# Docking on a Greasy Sheet: A Case Study in Molecular Recognition

D30 is the residue that stands out at this site: an acid in a loop, at the edge of a surface that is otherwise largely greasy. The target is a DUF2283 domain-containing protein from Archaea. Beside D30 lie strand residues such as L28, V32, V34 and I47, and further along is a helix carrying F59, A63 and F64. Everything reported here, structures and outcomes alike, is computed; none of it has been measured.

Target sequence: MASVEFDPEANAMYVRLKKGNVDRSEPLADNVIVDINKNGVAIGIEILLPEQDLKTQEFISRAFKIVA

The binder is an 85-residue bundle of four helices. Its R3, in helix 1, forms a salt bridge with the target's D30. F17, in the loop after that helix, lies on the target's E26, L28, V34, I36 and A42. Helix 2 runs over the sheet, helix 3 meets the target's helix, and helix 4 covers L17 and the first residues of the chain. This starting design is the first incumbent, the design each mutant must beat.

Starting binder sequence: DERIRRLEEAIKNGNLFGISKEENPEAFKALLEVIKNALAIAKIFQKAKSGEEVTKEEIADIFGGEYSLENILESAKKYSEILNQ

The two are predicted to dock like this:
């Protein structure tokens, strides 16, 4: 059920912790956001990547596919 | 940083994003490990945002180092398994 994904449209890494709907999000840092369900439980973490050139972005995306 | 201070207080108080250390110490530990790894990886990404180059070695550390994606996934799986019991 848990997963680590790369979202190239959002340019973000997403760590899925638990199935559920996001009620609210709480920032931990400028580039780290915790998604929380209606019961106050963490269900996901979003890590924002900075904008990269196309070559670097493709390398990162390929590496995520190998690990995921 | 106020967000880091709040996180440190939650850890000290043993109540992290709806998880009580006293009630569920294994889920608390697993969630804490996920957060530590996420913040470490985010620090590498922040370095690139500030105009500093991120080396291939630093990128490789995300996939095979102490704060690897595999370690995040392992901790996230443990957290998920505990909460689905």
């Amino acid at each position: 059920m848990a997963s680590v994904e790369f979202d190239p449209e959002a340019n973000a890494m997403y760590v899925r912790l638990k199935k559920g709907n996001v009620d609210r999000s709480e920032p931990l840092a400028d580039n780290v956001i915790v998604d929380i369900n209606k019961n106050g439980v963490a269900i996901g973490i979003e890590i924002l990547l900075p904008e990269q050139d196309l070559k670097t972005q493709e390398f990162i995306s390929r590496a995520f596919k190998i690990v995921a | 940083d106020e967000r880091i201070r709040r996180l440190e207080e939650a850890i000290k108080n043993g109540n992290l994003f709806g998880i009580s250390k006293e009630e569920n110490p294994e889920a608390f530990k697993a969630l804490l490990e996920v957060i530590k790894n996420a913040l470490a990886i985010a620090k590498i990404f922040q370095k690139a945002k500030s105009g500093e180059e991120v080396t291939k070695e630093e990128i490789a550390d995300i996939f095979g180092g102490e704060y690897s994606l595999e370690n995040i996934l392992e901790s996230a799986k443990k957290y998920s398994e505990i909460l689905n019991q």

## Helix 2 and the loop before it

Checked in silico, the mutant L7F, I19L, F45Y and Y79F looks like a severe binder downgrade, and the incumbent stays. The model no longer places this binder with confidence. In the incumbent, F45 of helix 2 sits against the target's I47, L49 and P50, while Y79 of helix 4 covers L17 and its side chain hydrogen-bonds to the backbone of the target's A42. L7 and I19 contribute little. F45Y brings a polar hydroxyl to a greasy patch, which may hurt, but four mutations arrive together and none can be singled out.

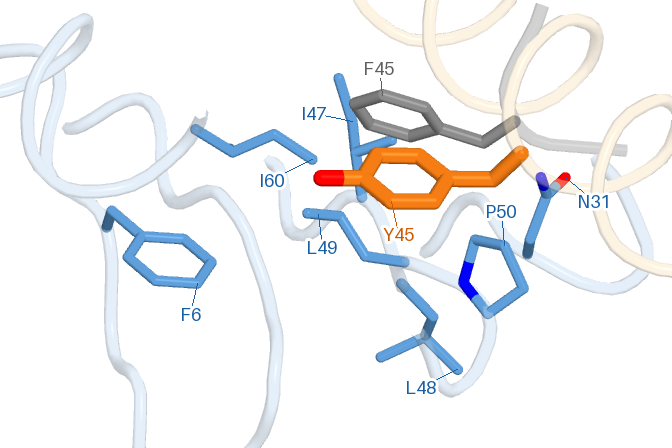
F45Y laid onto the earlier design's pose, near the target's I47, L49, P50 and I60, with the old side chain gray, the new one orange and the target's residues blue. Throughout, dashed lines are the polar contacts of just the one model drawn; a bond that most other predictions lack is treated as absent in the text.

The A38F mutant is predicted to bind the target far less tightly than the incumbent, which is kept. A38 is a small residue in the middle of helix 2, resting on the target's I47. With phenylalanine there, no reliable placement emerges. Since this mutation stands alone, the loss is its own; the likely reason is size, a large ring where only a methyl group had fitted.

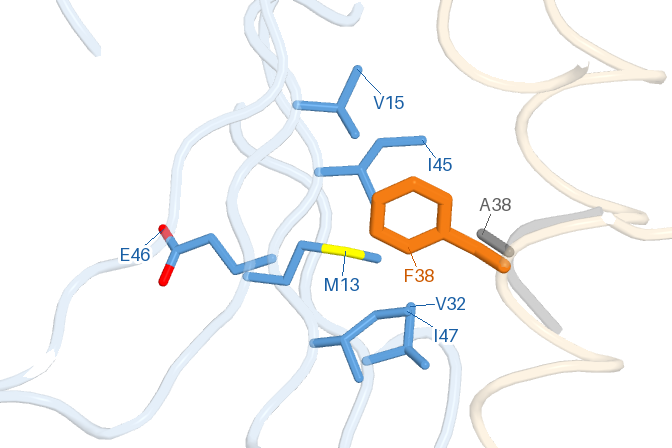
A38F beside the target's M13, V15, V32, I45 and I47.

Change: L39A, Q46E, Y67G and N71F. The predicted effect on the binder's hold is much looser, so the incumbent remains. L39, on helix 2, covers the target's V32; Q46 only grazes D30 and N31, and Y67 and N71 have no lasting contact. The mutant has no dependable pose. Alanine offers less greasy surface over V32, a plausible contributor, though the other three mutations cloud the matter.

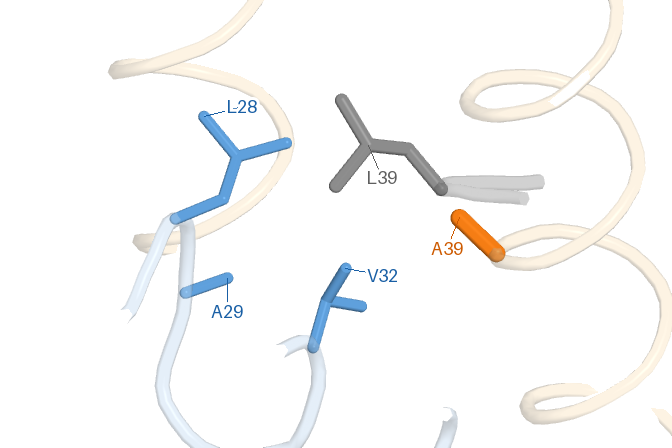
L39A beside the target's L28, A29 and V32.

Against the incumbent, F17P, L31K, F63V and S80A together are predicted to leave a much poorer binder, and they are not carried forward. F17 gives up its broad aromatic contact, and its backbone pairing with the target's A42 is no longer seen. L31 had touched that same A42, F63 the target's A63, and the side chain of S80 the backbone of L17. None of these contacts can be confirmed in the mutant. Losing the ring at 17 probably matters, but its share cannot be separated out.

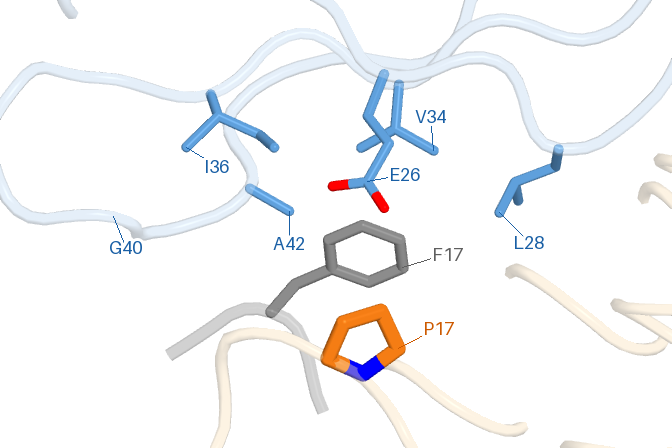
F17P laid onto the earlier design's pose, among the target's E26, L28, V34, I36 and A42.

As for A42Y, the binder ends up binding far worse by prediction, and the incumbent holds its place. The binder's A42 lies on helix 2, where its backbone hydrogen-bonds to the target's N31. Tyrosine still has a backbone, yet the complex is no longer modelled with confidence. This single mutation suggests that a bulky side chain crowds a spot where the helix needs to lie close.

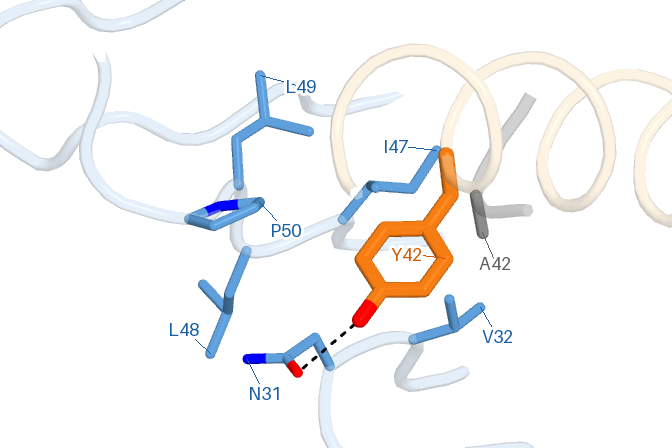
A42Y beside the target's N31, V32, I47 and L49.

If the binder undergoes L39D, its complex with the target is expected to form far less readily; the incumbent is unchanged. Here position 39 is tested alone. Leucine's contact with the target's V32 gives way to an acid with no settled position. A charged group facing a greasy strand is a poor match, and that is the probable cause.

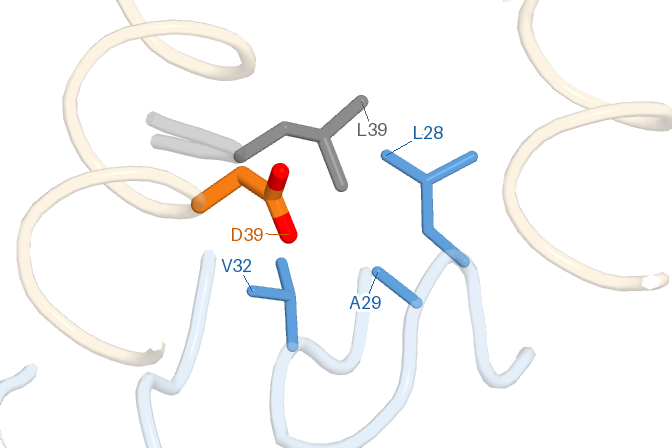
L39D beside the target's L28, A29 and V32.

Checked in silico, the combination F17G, I41T, F45Y and F63Y looks like a marked downgrade, and the incumbent survives. Glycine removes the whole side chain that had covered the target's L28, V34 and I36. F45Y and F63Y add hydroxyls near the target's I47 and A63, while I41 had merely brushed M13. The pose is lost. The missing ring at 17 is a reasonable suspect, but only one of four.

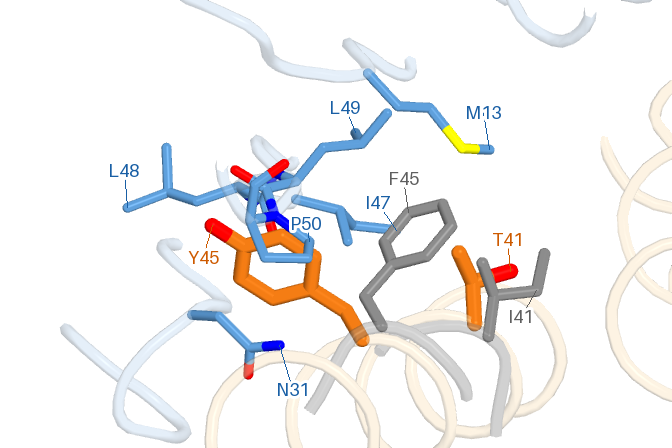
F45Y and I41T laid onto the earlier design's pose, near the target's M13, I47, L49 and P50.

The mutant carrying F17L, L69Y, A76R and L83F is predicted to bind the target far less tightly than the incumbent, and is set aside. Leucine at 17 stays greasy but is smaller than phenylalanine and lacks its flat ring. On helix 4, L69 had covered the target's M13, F64 and V67, whereas A76 and L83 made only fleeting contact. No trustworthy pose remains, and the contacts cannot show which mutation is to blame.

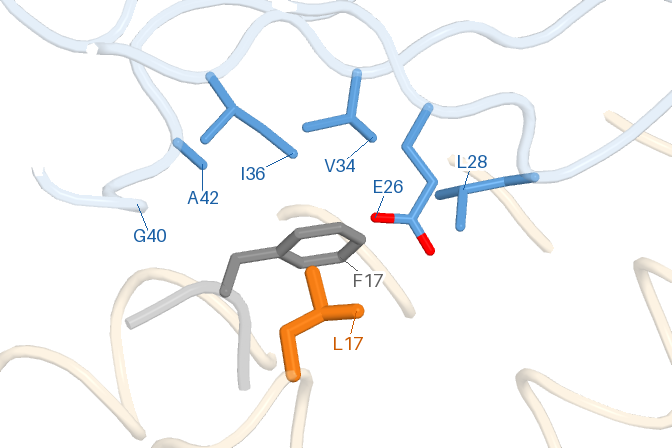
F17L laid onto the earlier design's pose, among the target's E26, L28, V34, I36 and A42.

## The aromatic loop position

Change: F17Y. The predicted effect on the binder's hold is tighter, and this mutant becomes the new incumbent. Y17 keeps its place over the target's V34, I36 and A42 but no longer reaches E26 or L28. Two backbone hydrogen bonds also drop out, one from position 17 to the target's A42 and one from G18 to G40. The contacts therefore do not explain the gain; they show only that tyrosine preserves the core of the aromatic contact.

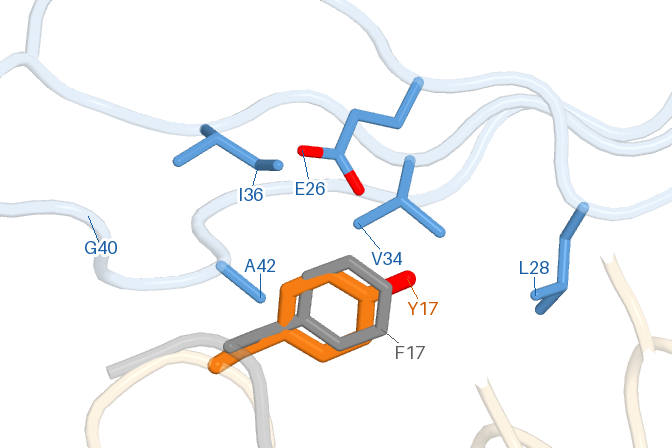
F17Y among the target's L28, V34, I36, G40 and A42.

Against the incumbent, Y17A is predicted to leave a much poorer binder, so Y17 stays. Alanine replaces the ring that lay on the target's V34, I36 and A42, and the model cannot settle the complex. As a lone mutation this is clear evidence within the predictions: a methyl group is probably too small to cover that surface.

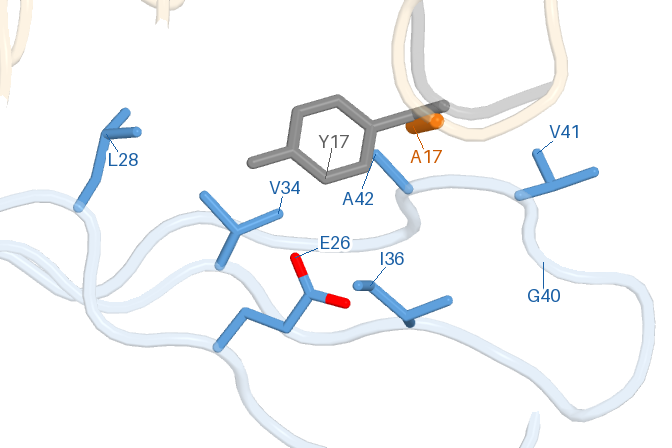
Y17A laid onto the earlier design's pose, among the target's L28, V34, I36 and A42.

As for Y17K, A42T, A48R and Y79W, the binder ends up binding far worse in the prediction, and the incumbent is retained. Lysine swaps the aromatic ring at 17 for a flexible charged chain. On helix 2, A42 had its backbone bond to the target's N31 and A48 its contact with P50; on helix 4, Y79 had covered L17. No firm pose is found. Charge at 17 fits its greasy surroundings badly, but the cause remains shared.

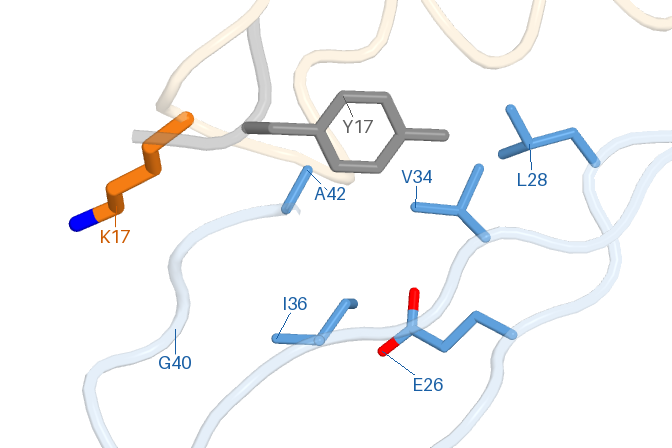
Y17K among the target's E26, L28, V34, I36 and A42.

## Where helices 2 and 3 meet the target's helix

If the binder undergoes F45L, its complex with the target is predicted to form about as readily; the incumbent stays, with F45 in place. Phenylalanine had touched the target's I47, L49, P50 and F59, and leucine keeps only F59. Those losses would suggest a weaker complex, so the level result is not explained by contacts. Leucine is at least still greasy.

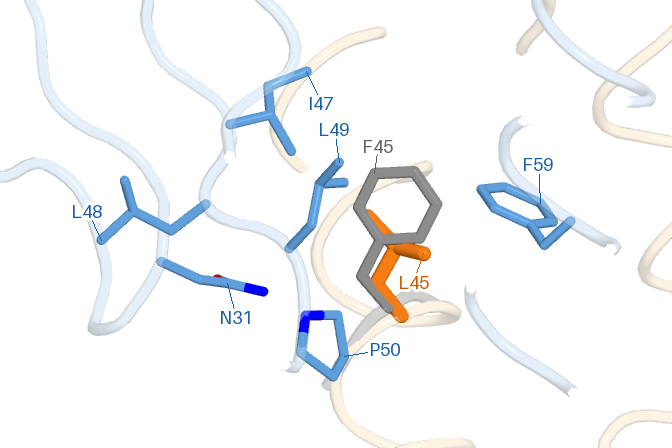
F45L beside the target's I47, L49, P50 and F59.

Checked in silico, L39A, A42D, V54W and I59L together look like a severe downgrade, and the incumbent is kept. L39 had covered the target's L28 and V32, A42 had bonded through its backbone to N31, and I59 of helix 3 had rested on F59; V54 hardly touched that ring. None of this persists in a confident pose. Shrinking L39 probably costs greasy contact, but the four mutations cannot be untangled.

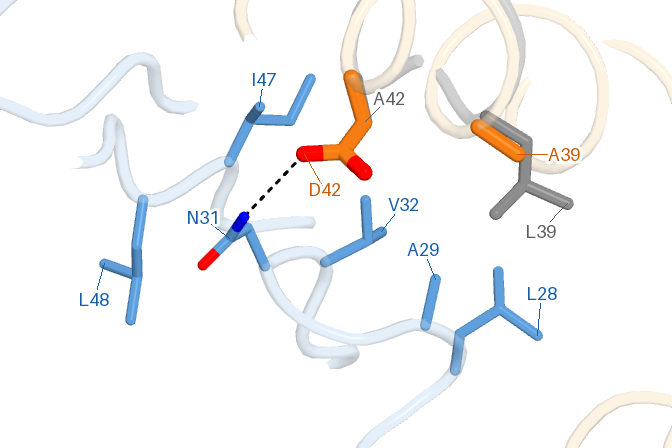
A42D and L39A near the target's L28, N31, V32 and I47.

The mutant V34I, K49D, I59K and F63I is predicted to bind the target more tightly than the incumbent, and it takes over. On helix 2, I34 still covers the target's L17, while D49 stays on P50 and adds side-chain hydrogen bonds to the backbone of E51 and Q52. On helix 3, K59 remains against F59; I63 gives up R62 and I66 but gains F59. The backbone bonds from Y17 to the target's A42 and from G18 to G40 appear, as does one from Q46 to N31, while K77 loses A2. D49's new polar contacts may help, but credit belongs to the set.

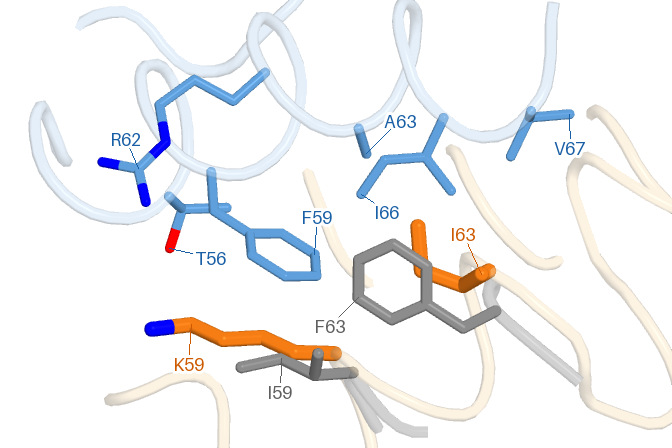
F63I and I59K beside the target's F59, R62, A63 and I66.

## Helix 4 and the start of the target chain

Change: Y79E. The predicted effect on the binder's hold is looser, and the incumbent stays. Y79 had covered the target's L17 and hydrogen-bonded through its side chain to the backbone of A42. E79 barely reaches L17 and makes no such bond. L7 also loses L28, and G18 its backbone bond with G40. A charged side chain is probably a poor substitute for an aromatic ring against leucine.

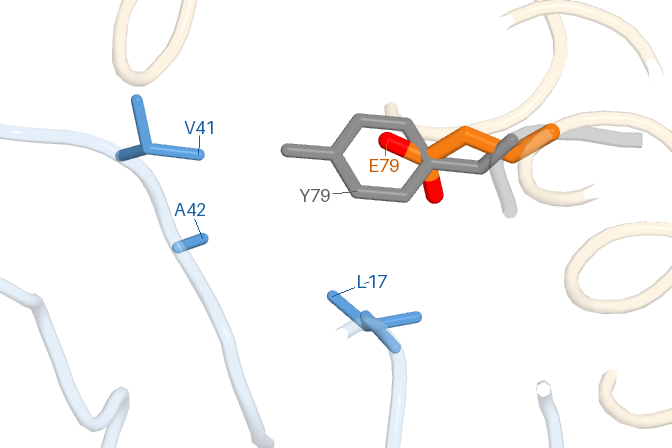
Y79E beside the target's L17, V41 and A42.

Against the incumbent, A42G, D49Y, I62M and L73S are predicted to leave a poorer binder, and none is carried forward. G42 keeps its backbone bond to the target's N31. Y49 touches P50 and E51 but loses the hydrogen bonds to E51 and Q52, and S73 retains only faint contact with V4 and V67. M62 trades I60 for F59. Q46 loses N31 and A48 loses D53, though I41 gains I47 and L69 gains A63. The lost polar bonds at 49 may contribute, without being proved responsible.

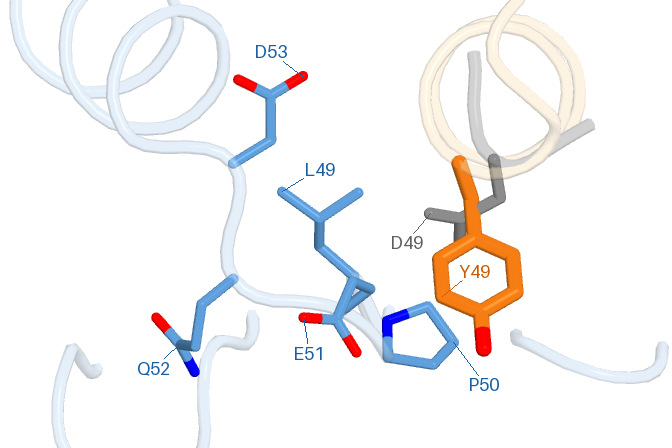
D49Y beside the target's P50, E51, Q52 and D53.

As for L7F, L73D, K77L and Y79F, the binder ends up binding far better by prediction, and this mutant becomes the incumbent. F7 still meets the target's L28, and F79 keeps L17 while giving up the hydrogen bond to A42. D73 exchanges S3, V4 and V67 for M1, plus side-chain hydrogen bonds to the backbone of A2 and S3. L77 now rests on A2, where K77 had barely touched. I62, I63 and L69 each lose a contact. Polar D73 and greasy L77 seem well matched to their new neighbours, but the gain belongs to all four mutations.

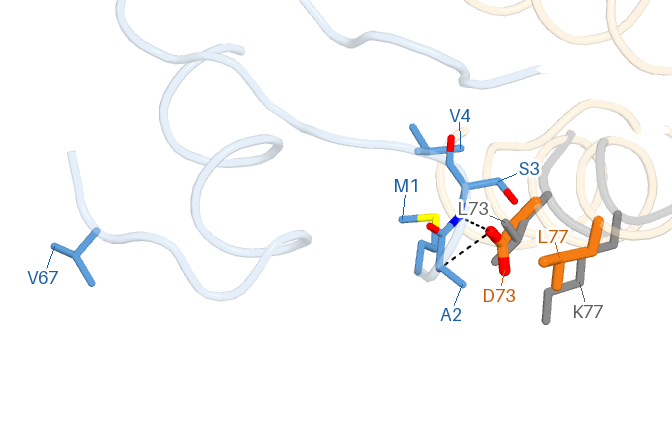
L73D and K77L beside the target's M1, A2, S3 and V4.

The overall best design is this latest incumbent, predicted to be far better than the starting binder, with a confidently modelled interface.

Final binder sequence: DERIRRFEEAIKNGNLYGISKEENPEAFKALLEIIKNALAIAKIFQKADSGEEVTKEEKADIIGGEYSLENIDESALKFSEILNQ

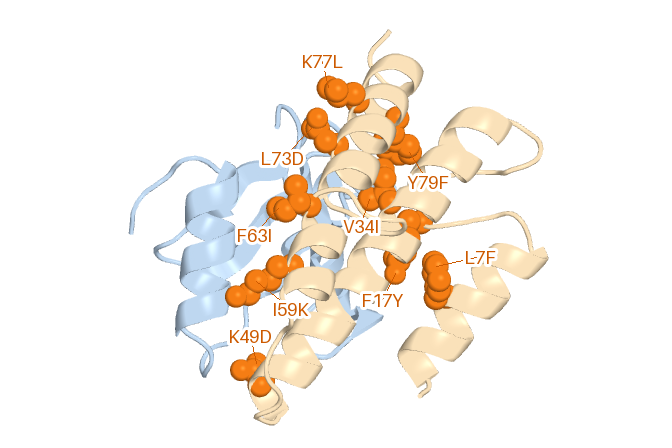
The whole final complex, with the target pale blue, the binder pale orange and the side chains that differ from the start shown as orange spheres.

## What this target wants from a binder

The predictions favor an aromatic residue at binder position 17, over the target's V34, I36 and A42. Tyrosine beats phenylalanine there, and alanine alone is enough to lose the pose. Proline, glycine, leucine and lysine fail too, though always in company.

Along helix 2, they favor a greasy residue at 39 and small ones at 38 and 42. Aspartate at 39, phenylalanine at 38 and tyrosine at 42 each fail alone. Position 45 accepts phenylalanine or leucine; tyrosine appears there only in failing sets. At 49, aspartate can reach the backbone of the target's E51 and Q52, a promising feature whose separate value is untested.

Against the target's F59, lysine at 59 and isoleucine at 63 belong to a successful set, so greasy side chains are not the only option on helix 3. Near the start of the target chain, aspartate at 73 and leucine at 77 look attractive on similarly shared evidence. Position 79 favors an aromatic ring over glutamate; phenylalanine there appears in both a failing and a winning set, so its hydroxyl seems dispensable in the right setting. R3's salt bridge with D30 persists in the final design, but no mutation tests it.

The predictions caution most clearly against charge over the greasy strands and bulk where helix 2 lies close.